Target, a phage integrase-like catalytic core domain-containing protein from Oxalobacteraceae, possibly one domain of it: MKFARLIMALLMVCTATMASAGTGKPVLYGDQSLRPGDYLFNAASKVYILEMKLDGSIAIVRNNKYGRKEIWNPGVFGQELLFQYDGNLVLSDAGRQHAIWTINKGIFPNTRGTLDITSKGALVAADVNRNVLWKTDDDPEWQPEGPTCPSGQSQLYPICVGGMNLVIPACDIQDAAKYAHQQGGNYGACH
Binder, a 64-residue minibinder, as it stands at the start: NKNREIVIDAAKMNFVAILEKTGDVDKAYDFSDDFISHFSGYLDDDDVEYIRDFDEEEAKKFLQ

Here is the predicted structure of the unmutated complex.
């Protein structure tokens, strides 16, 4: 009986860690999403992120030497922020049954479109041809100088994507690895 | 600024790496377009055009 309780508790902790841990994603492609605890970051700069909080709200947050500040928050709560293949960005309930908030831009065919957070704090939805479908404003307090990463300036890191030895600008190895994973690859040189 | 420069440098290095590995300039261009899409928030239209104009002749300057 005591072994069964311990095993159940360990399994729940492992499942919760795997399922509930905040996942940083450096970009969203079509049909990719954020869930509560996840965030969209700029691989080369940690100053701005798009955060989906545990309560299901979404915000763009600036983190610099003067502290943390929310620069954009639409005041809505959901369970999944989905960047759709058609280029729409939709905050929905669990299971995507009801749209709670949307940018309402889903009329373009959009394969391989992207959702990114910029170094100036703008959230940008773009199609495969890099036409901007929708964006937030740049941070009006954006500073052109200063460190973009906790350790200072970003660097180039090796990644393997599709069998190719490539480089990615990132703050550290962990961020480069996250980018490589999002591309179906891994950190470091190909084998 | 520095982020812009690093993204542009990465795009050029990846073009060269793909061209060197595959010998296929069209694959290198295809990757550059995908790379621009990933990092479009750092780039203005002139930067995008500069990366797209980076070609096999420019790449030879990096292949020693």
């Amino acid at each position: 009986m005591k072994f069964a309780r311990l095993i159940m508790a360990l399994l729940m902790v492992c499942t919760a860690t795997m399922a509930s841990a905040g996942t940083g994603k450096p970009v969203l492609y079509g049909d990719q999403s954020l869930r509560p605890g996840d965030y969209l970051f700029n691989a080369a700069s940690k100053v701005y992120i798009l955060e989906m909080k545990l309560d299901g709200s979404i915000a763009i947050v600036r983190n610099n030497k003067y502290g943390r500040k929310e620069i954009w928050n639409p005041g809505v709560f959901g369970q999944e922020l989905l960047f759709q293949y058609d280029g729409n960005l939709v905050l929905s309930d669990a299971g995507r049954q009801h749209a709670i908030w949307t940018i309402n831009k889903g009329i373009f065919p959009n394969t391989r479109g992207t959702l990114d957070i910029t170094s100036k704090g703008a959230l940008v939805a773009a199609d495969v041809n890099r036409n901007v479908l929708w964006k937030t404003d740049d941070d009006p307090e954006w500073q052109p100088e200063g460190p973009t990463c906790p350790s200072g300036q970003s660097q180039l890191y090796p990644i393997c994507v599709g069998g190719m030895n490539l480089v990615i600008p990132a703050c550290d190895i962990q961020d480069a690895a996250k980018y490589a994973h999002q591309q179906g690859g891994n950190y470091g040189a190909c084998h | 600024n520095k982020n812009r420069e690093i993204v542009i440098d990465a795009a050029k290095m990846n073009f060269v790496a793909i061209l060197e590995k595959t010998g296929d300039v069209d694959k290198a261009y295809d990757f550059s377009d995908d790379f621009i899409s990933h990092f479009s928030g750092y780039l203005d239209d002139d930067d995008v055009e500069y990366i797209r104009d980076f070609d096999e002749e420019e790449a030879k300057k990096f292949l020693q």

What does this site offer a binder? Much of it is a nonpolar strand: the target's Leu156, Met164, Leu166, Val167, Ile168 and Pro169. Around it lie more polar features: the loop at Ala43, Ala44 and Ser45, the strand residue Asp116, the loop residues Ser119 and Arg130, and the helix residue Tyr179.

The starting binder meets the strand with two helices. From helix 1, Ile6, Ala10, Met13, Asn14, Ile18 and Lys21 line up along it, and Asn14's side chain also hydrogen-bonds to the backbone of Val167. From helix 2 come Phe31, Phe35 and Phe39, with His38 against Tyr179 and the backbone of Asp33 hydrogen-bonded to Arg130.

Nothing here has been made or tested in a laboratory: the structures are models, and every statement about binding is a prediction. Each trial changes the best design so far, the parent.

## Trial 1: positions 1, 37, 38 and 39

What happens with Asn1Asp/Ser37Glu/His38Lys/Phe39Tyr? In the parent, Asn1 lightly meets the target's Glu145, and Ser37 grazes Asp116 and Arg130. His38 sits on Tyr179, and Phe39 covers Ile168 and Pro169.

Prediction: the variant underperforms the parent in silico, so the parent stays. The pose moves. Glu37 gains a salt bridge with the target's Lys46, and Lys38 keeps Tyr179. Tyr39 hydrogen-bonds to the backbone of Pro169 but no longer reaches Ile168. Perhaps its added hydroxyl suits this nonpolar patch poorly, though four swaps together cannot settle that.

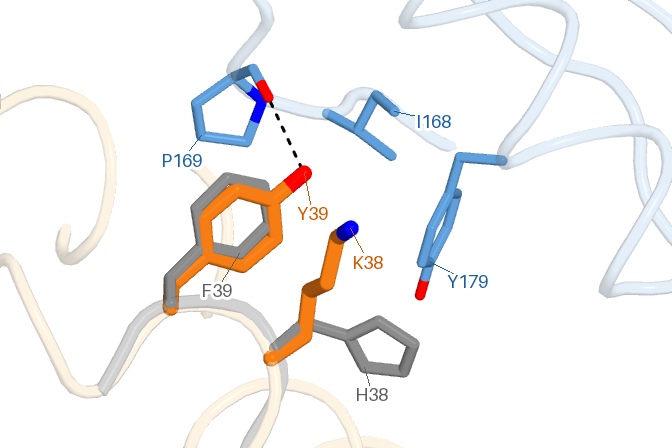
His38Lys and Phe39Tyr near the target's Ile168, Pro169 and Tyr179, with old side chains gray, new ones orange and target residues blue. Dashes in these pictures mark polar contacts in a single prediction; the discussion ignores those that don't recur across predictions.

## Trial 2: position 42

Can a charged chain replace an aromatic one near the end of helix 2? The swap is Tyr42Lys, and Tyr42 makes only light contact with the target's Ser119.

Prediction: computed binding goes down, and the parent is kept. The pose shifts, leaving Lys42 just brushing Pro147. Elsewhere the binder gains: Ser40's side chain hydrogen-bonds to the backbone of Ser45, while Asp45 meets Thr118 and bonds to the backbone of Ser119. These do not make up the difference; losing the aromatic ring is a likely reason.

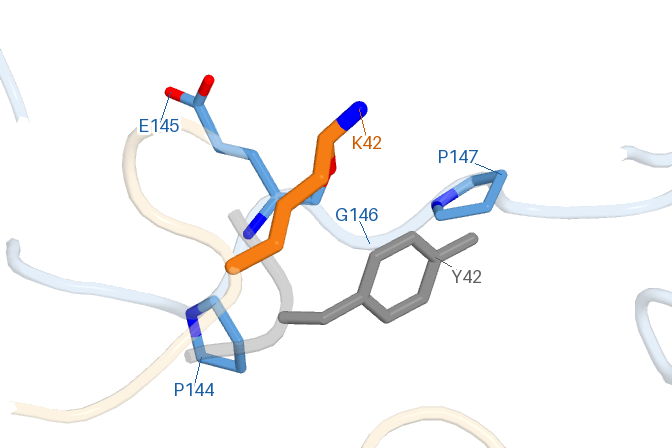
Tyr42Lys beside the target's Pro144, Glu145, Gly146 and Pro147.

## Trial 3: positions 2, 10, 31 and 39

Now consider Lys2Met/Ala10Tyr/Phe31Gln/Phe39Tyr. Lys2 lies on the target's Gln153, Ala10 on Pro169, Phe31 on Leu166, and Phe39 on Ile168 and Pro169. How much change can this surface absorb?

Prediction: the variant underperforms by a wide margin, and the parent remains. The model finds no placement it trusts, so there are no new contacts to read. Putting polar Gln where Phe met Leu166 may contribute, but the swaps are not separated.

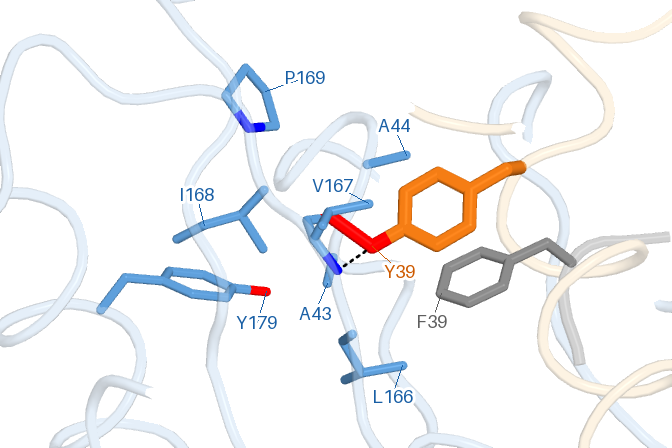
Phe39Tyr near the target's Ala43, Ala44, Leu166, Val167, Ile168, Pro169 and Tyr179.

## Trial 4: positions 3, 10, 18 and 21

What of helix 1 alone, with Asn3Ala/Ala10Glu/Ile18Val/Lys21Phe? Asn3 grazes the target's Thr148, Gln153 and Ser154. Ala10 rests on Pro169, Ile18 on Met164 and Leu166, and Lys21 on Met164.

Prediction: computed binding goes down sharply, and the parent stands. No reliable pose emerges. A negative charge facing nonpolar Pro169 is a plausible problem, but the other three swaps could share the blame.

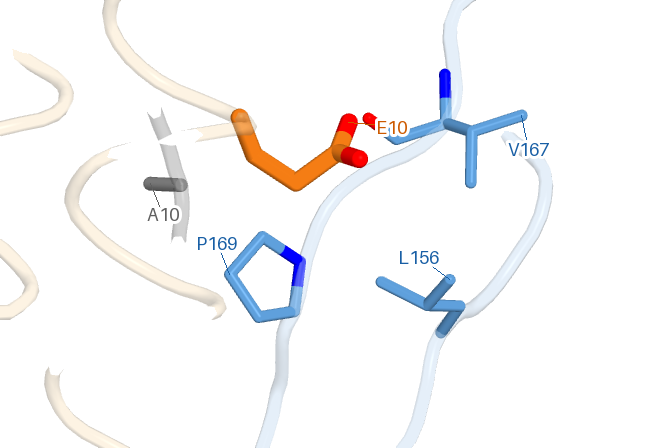
Ala10Glu near the target's Leu156, Val167 and Pro169.

## Trial 5: positions 2, 10, 21 and 33

Do Lys2Tyr/Ala10Asp/Lys21Leu/Asp33Tyr fare any differently? Lys2 touches the target's Gln153, Ala10 touches Pro169 and Lys21 touches Met164. Asp33 uses its own backbone to hydrogen-bond to Arg130.

Prediction: the parent outperforms this variant by a large margin and is retained. Again the modelled placement cannot be trusted. Asp33Tyr removes a negative charge near positive Arg130, one possible cost among four entangled swaps.

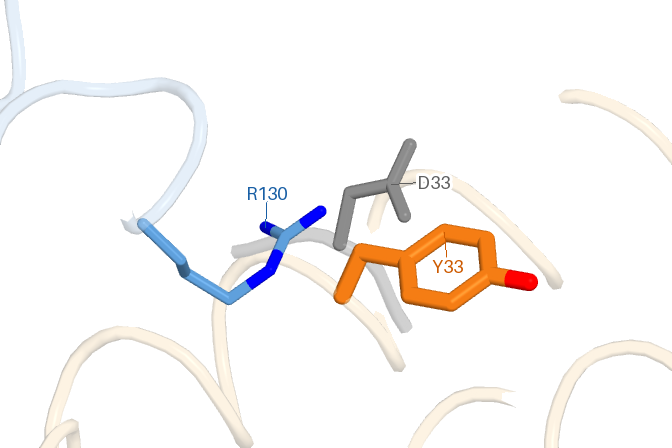
Asp33Tyr beside the target's Arg130, with the variant laid onto the earlier design's pose.

## Trial 6: position 42

How much does the hydroxyl of Tyr42 matter? Tyr42Phe removes it and keeps the ring. In the parent, the residue has only slight contact with the target's Ser119.

Prediction: the two designs perform about equally in silico, and the parent keeps its place. Phe42 settles against Ala44 and Ser119. Away from the swap, Asn3 hydrogen-bonds to Gln153 and Asp34 meets Arg130. The near-tie suggests that the ring counts for more here than the hydroxyl.

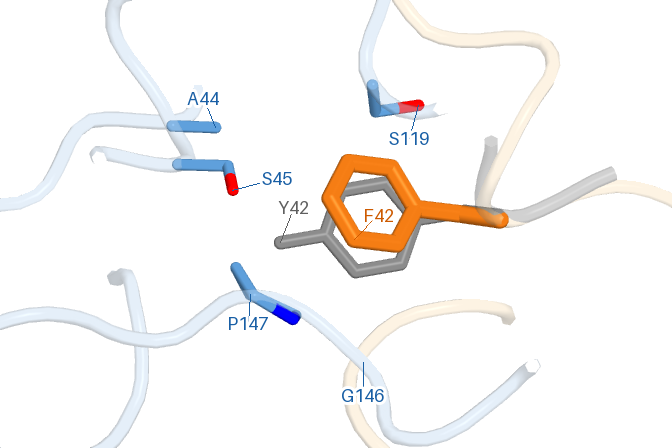
Tyr42Phe near the target's Ala44, Ser45, Ser119, Gly146 and Pro147.

## Trial 7: positions 2, 10, 35 and 41

Consider Lys2Asn/Ala10Lys/Phe35Ile/Gly41Ser. Lys2 lies on the target's Gln153, while Ala10 and Phe35 both rest on Pro169. Gly41 has no lasting contact. Can Pro169 accept new neighbors on both sides?

Prediction: this variant falls far below the parent, which is unchanged. The model is unsure where the binder sits. Lys10 places a charge by nonpolar Pro169, a possible reason, but this combination cannot isolate it.

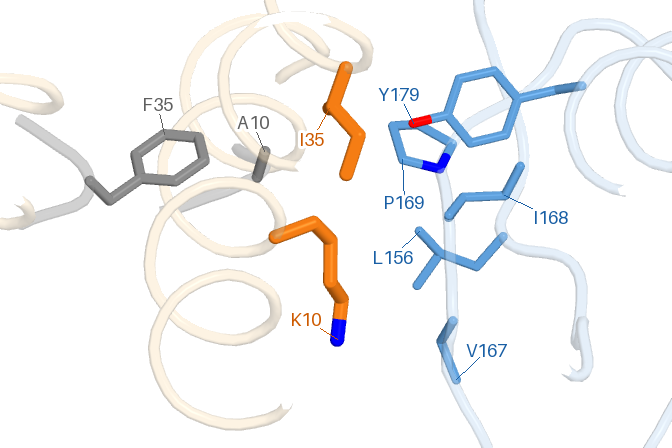
Ala10Lys and Phe35Ile near the target's Leu156, Val167, Ile168, Pro169 and Tyr179.

## Trial 8: position 22

Is there space for a large ring at the end of helix 1? The swap is Thr22Phe, and Thr22 comes only marginally close to the target's Met164.

Prediction: computed binding drops heavily, and the parent is kept. No dependable pose is found, so no contact can explain the fall directly. Since this swap stands alone, the sheer size of Phe is a reasonable suspect.

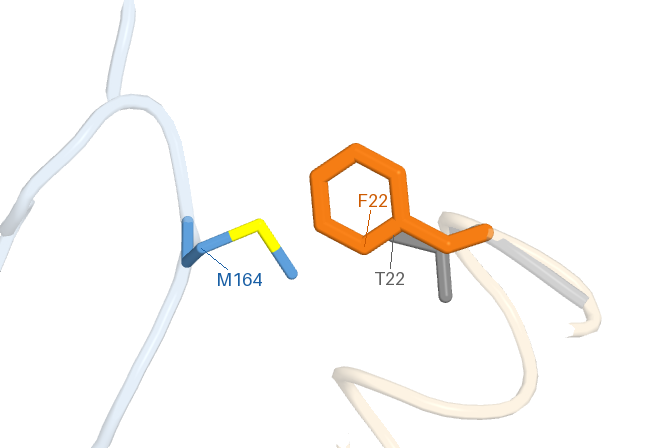
Thr22Phe beside the target's Met164, with the variant laid onto the earlier design's pose.

## Trial 9: positions 21, 31, 35 and 52

What do larger or more polar versions bring? The swaps are Lys21Arg/Phe31Tyr/Phe35Tyr/Arg52Tyr. Lys21 touches the target's Met164, Phe31 touches Leu166 and Phe35 touches Pro169, while Arg52 touches nothing on the target.

Prediction: the variant underperforms the parent, which remains. Yet Arg21 keeps Met164 and adds a hydrogen bond to the backbone of Gly163. Tyr31 keeps Leu166, Tyr35 touches both Ile168 and Pro169, and Tyr52 stays clear of the target. As the pose shifts, Asp45 meets Thr118 and bonds to the backbone of Ser119. These contacts do not explain the decline.

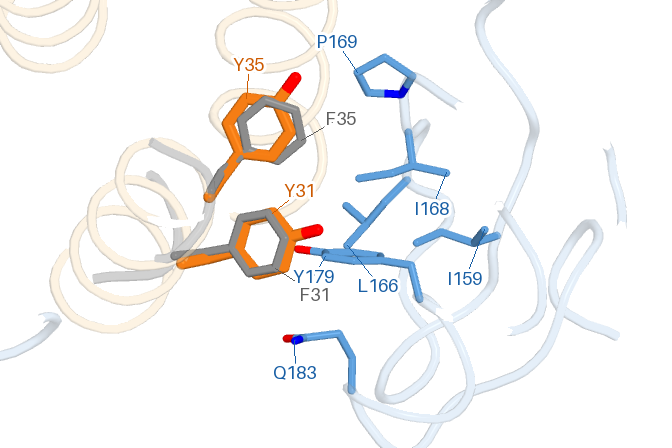
Phe35Tyr and Phe31Tyr near the target's Ile159, Leu166, Ile168, Pro169, Tyr179 and Gln183.

## Trial 10: position 52

Can a residue outside the interface be made to join it? Arg52Trp is the swap, on helix 3, where Arg52 has no steady contact with the target.

Prediction: computed binding barely changes, and the parent stays. Trp52 now lies against the target's Arg5, and the pose adjusts. Ser40 meets Ser45, Tyr42's side chain hydrogen-bonds to the backbone of Pro147, and Asp45's to that of Ser119. Why these extra contacts bring no predicted advantage is unclear.

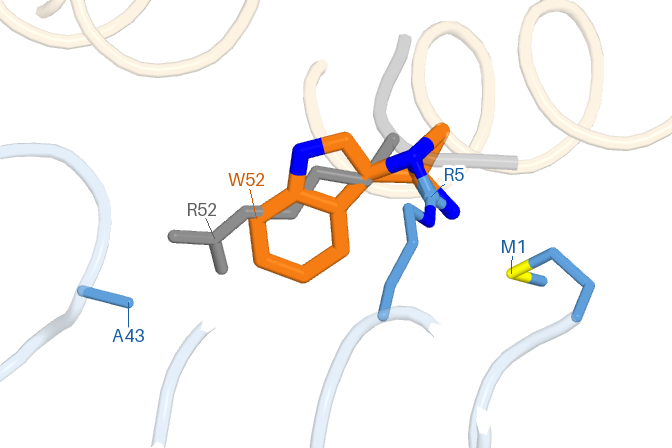
Arg52Trp near the target's Met1, Arg5 and Ala43.

## Trial 11: position 10

What does Ala10Lys do by itself? Ala10 is a small residue resting on the target's Pro169.

Prediction: the variant underperforms the parent by a wide margin, and the parent holds. The placement is again too uncertain to interpret. With no other swap involved, the loss belongs to Lys10: a long, charged chain probably suits this nonpolar spot badly.

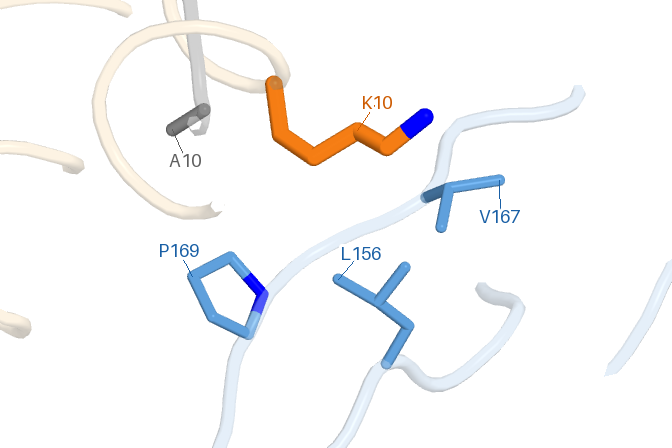
Ala10Lys near the target's Leu156, Val167 and Pro169.

## Trial 12: positions 6, 34, 38 and 52

Try Ile6Leu/Asp34Gln/His38Tyr/Arg52Glu. Ile6 lies on the target's Leu156 and Pro169, and His38 on Tyr179. Neither Asp34 nor Arg52 has a lasting contact. What might the four do together?

Prediction: the variant outperforms the parent in silico, and all four swaps carry forward in a new parent. Leu6 now touches Gln155 and Leu156. Gln34 meets Arg130 and hydrogen-bonds to Tyr179. Tyr38's side chain bonds to the backbones of Pro26 and Ala43, its own backbone bonds to Asn42, and it also touches Asp116 and Tyr179. Glu52 touches nothing, while Asn3 gains a hydrogen bond to Gln153. Tyr38's mix of ring and hydroxyl plausibly helps, but the gain belongs to the set.

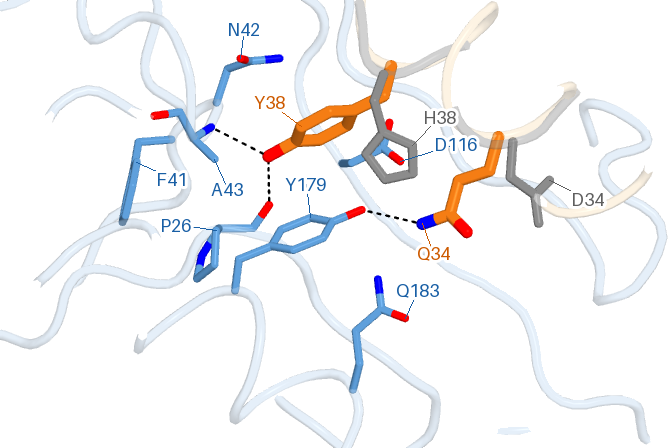
His38Tyr and Asp34Gln near the target's Pro26, Phe41, Asn42, Ala43, Asp116, Tyr179 and Gln183.

## Trial 13: position 61

Does reversing a charge far from the target matter? Lys61Glu lies on helix 4, and Lys61 has no steady target contact.

Prediction: the variant and the parent are nearly level, so the parent stays. Glu61 also stays clear of the target. The hydrogen bond from Gln34 to Tyr179 disappears, with little net effect on the prediction. Distance from the interface probably explains the small response.

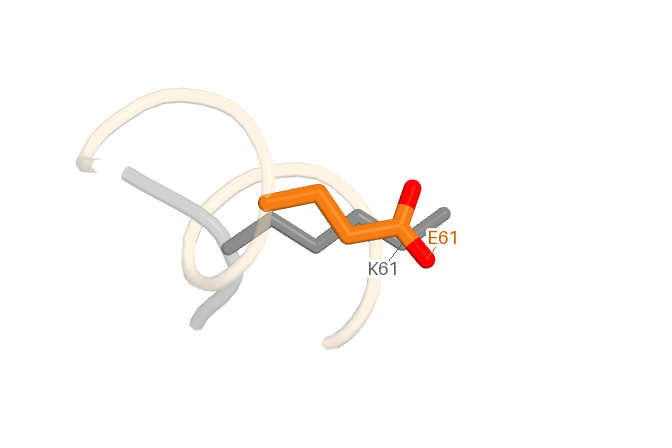
Lys61Glu, with no target residue close enough to be drawn.

## Trial 14: positions 1, 7, 13 and 39

What if Asn1Asp/Val7Ala/Met13Lys/Phe39Thr arrive together? In the current parent, Asn1 grazes the target's Pro144 and Val7 grazes Pro169. Met13 covers Val167, and Phe39 covers Ala44 and Pro169.

Prediction: computed binding goes down by a large amount, and the parent is retained. The pose shifts. Asp1 touches nothing, Ala7 has only a slight hold on Pro169, and Lys13 on Val167. Thr39 keeps Pro169 but loses Ala44. Asn3 now bonds to the backbones of Gly152 and Ser154, and Tyr38 reaches Pro147, but Ala10 leaves Pro169 and Gln34 loses both Arg130 and Tyr179. Less nonpolar surface is a likely factor, without showing which swap matters most.

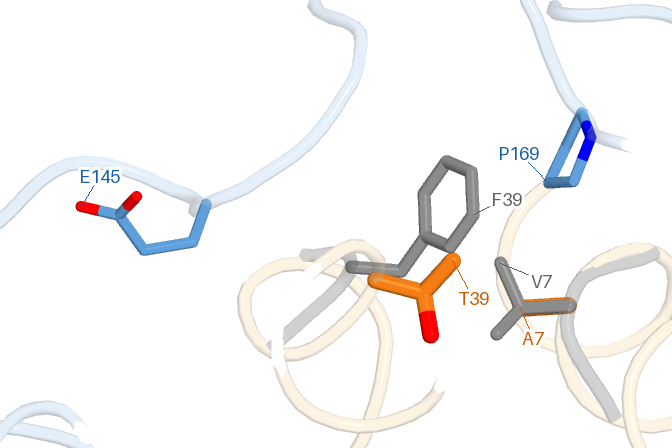
Phe39Thr and Val7Ala near the target's Glu145 and Pro169.

## Trial 15: position 39

And Phe39Thr alone? Phe39 covers the target's Ala44 and Pro169.

Prediction: the variant falls far short of the parent, which stays in place. Thr39 still meets Pro169 but not Ala44. The pose moves, and contacts elsewhere go too: Asn3 with Gln153, Ala10 with Pro169, and Gln34 with Arg130. Here the loss can be assigned to one swap. Thr is smaller and more polar than Phe, and probably covers the nonpolar patch too thinly.

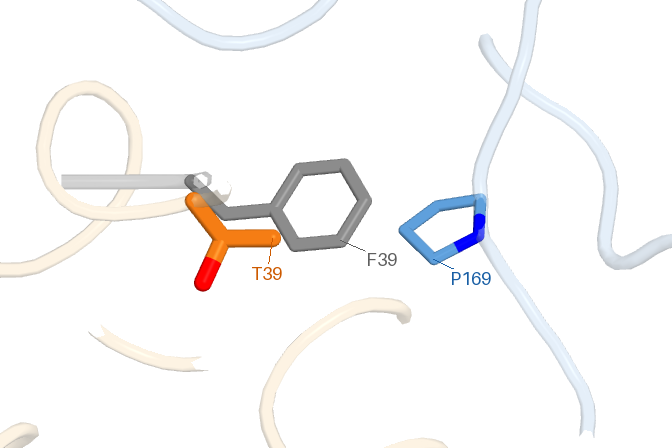
Phe39Thr beside the target's Pro169.

## Trial 16: positions 21, 38, 40 and 41

How does the parent take Lys21Asn/Tyr38Gln/Ser40Pro/Gly41Gln? Lys21 lies on the target's Gly163 and Met164. Tyr38 holds its network around Pro26, Asn42, Ala43, Asp116 and Tyr179. Ser40 skims Thr118, Ser119 and Lys120, and Gly41's backbone hydrogen-bonds to Ser119.

Prediction: the variant underperforms drastically, and the parent remains. No pose is credible enough to describe. Pro tends to disrupt a helix, and position 40 lies in helix 2, so that is one candidate cause among four.

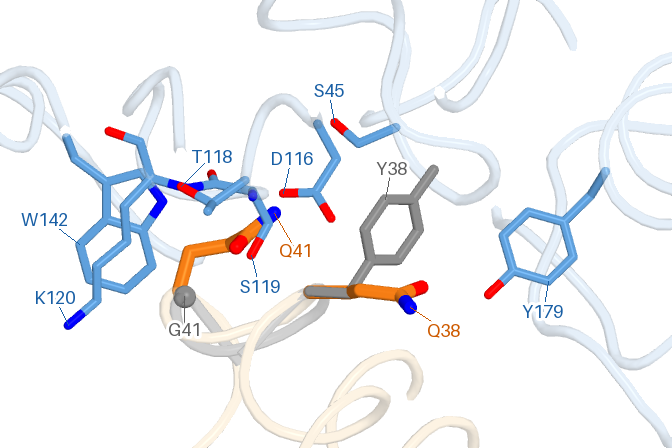
Tyr38Gln and Gly41Gln near the target's Ser45, Asp116, Thr118, Ser119, Lys120, Trp142 and Tyr179, with the variant laid onto the earlier design's pose.

## Trial 17: position 52

What follows from Glu52Lys, a charge reversal on helix 3? Glu52 has no steady contact with the target.

Prediction: the variant outperforms the parent by a large margin, and Lys52 is carried forward. Lys52 itself still touches nothing on the target. Elsewhere, Asp30 comes to rest on Asn129, and Tyr42's side chain hydrogen-bonds to the backbone of Ala44. These modest gains do not clearly account for so large a predicted improvement.

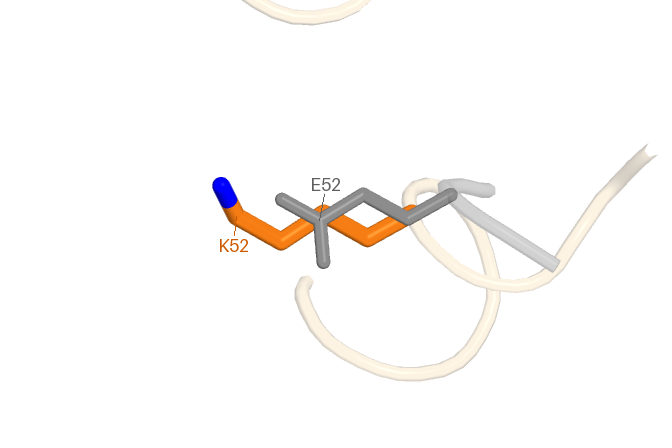
Glu52Lys, with no target residue close enough to be drawn.

## The best design

The Trial 17 variant is the best overall and is predicted to be far better than the start. It differs by Ile6Leu, Asp34Gln, His38Tyr and Arg52Lys.

Best design: NKNRELVIDAAKMNFVAILEKTGDVDKAYDFSDQFISYFSGYLDDDDVEYIKDFDEEEAKKFLQ

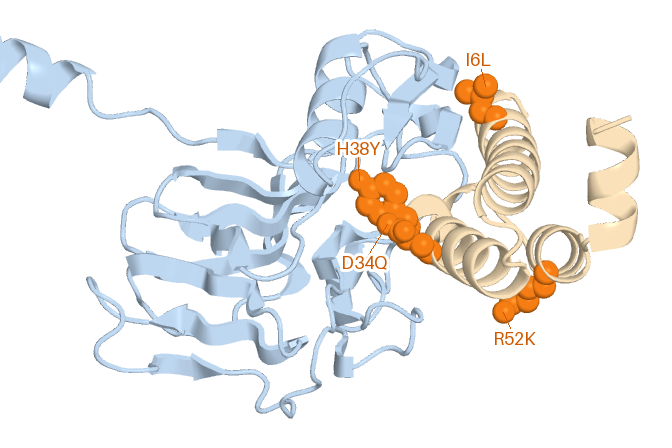
The whole final complex, with the target pale blue, the binder pale orange, and the side chains that differ from the start as orange spheres.

## What this target wants from a binder

Which positions carry the modelled interface? Along the nonpolar strand, the predictions favor Met13, Ile18, Phe31, Phe35 and Phe39, with small Ala10 against Pro169. The evidence is firmest at two of them: Phe39Thr alone and Ala10Lys alone both cost heavily. Tyr at 39, and Asp, Glu or Tyr at 10, appear only in losing combinations, so their separate effects stay open. Thr22 should not become Phe.

Around the strand, polar groups have work to do. Asn14, never changed, bonds to the backbone of Val167. Gln34 meets Arg130 and Tyr179, and Tyr38 links the Ala43 loop to Tyr179; both arrived in a winning set, so their individual shares are unknown. The backbones of Ser40 and Gly41 bond to Ser119. Position 42 favors an aromatic ring: Phe roughly matches Tyr, while Lys does worse.

Position 52 is a caution against judging by contacts alone. Lys there is strongly favored over Glu in the later parent, yet touches nothing on the target, and Trp gained a contact in the original design without a predicted benefit.

What do the predictions say to avoid? Chiefly, a charge at position 10, a small polar residue at 39 and a bulky ring at 22. Swaps at 2, 21, 31, 33 and 35 appear only in groups that did worse, which is reason for care rather than a verdict on any one of them.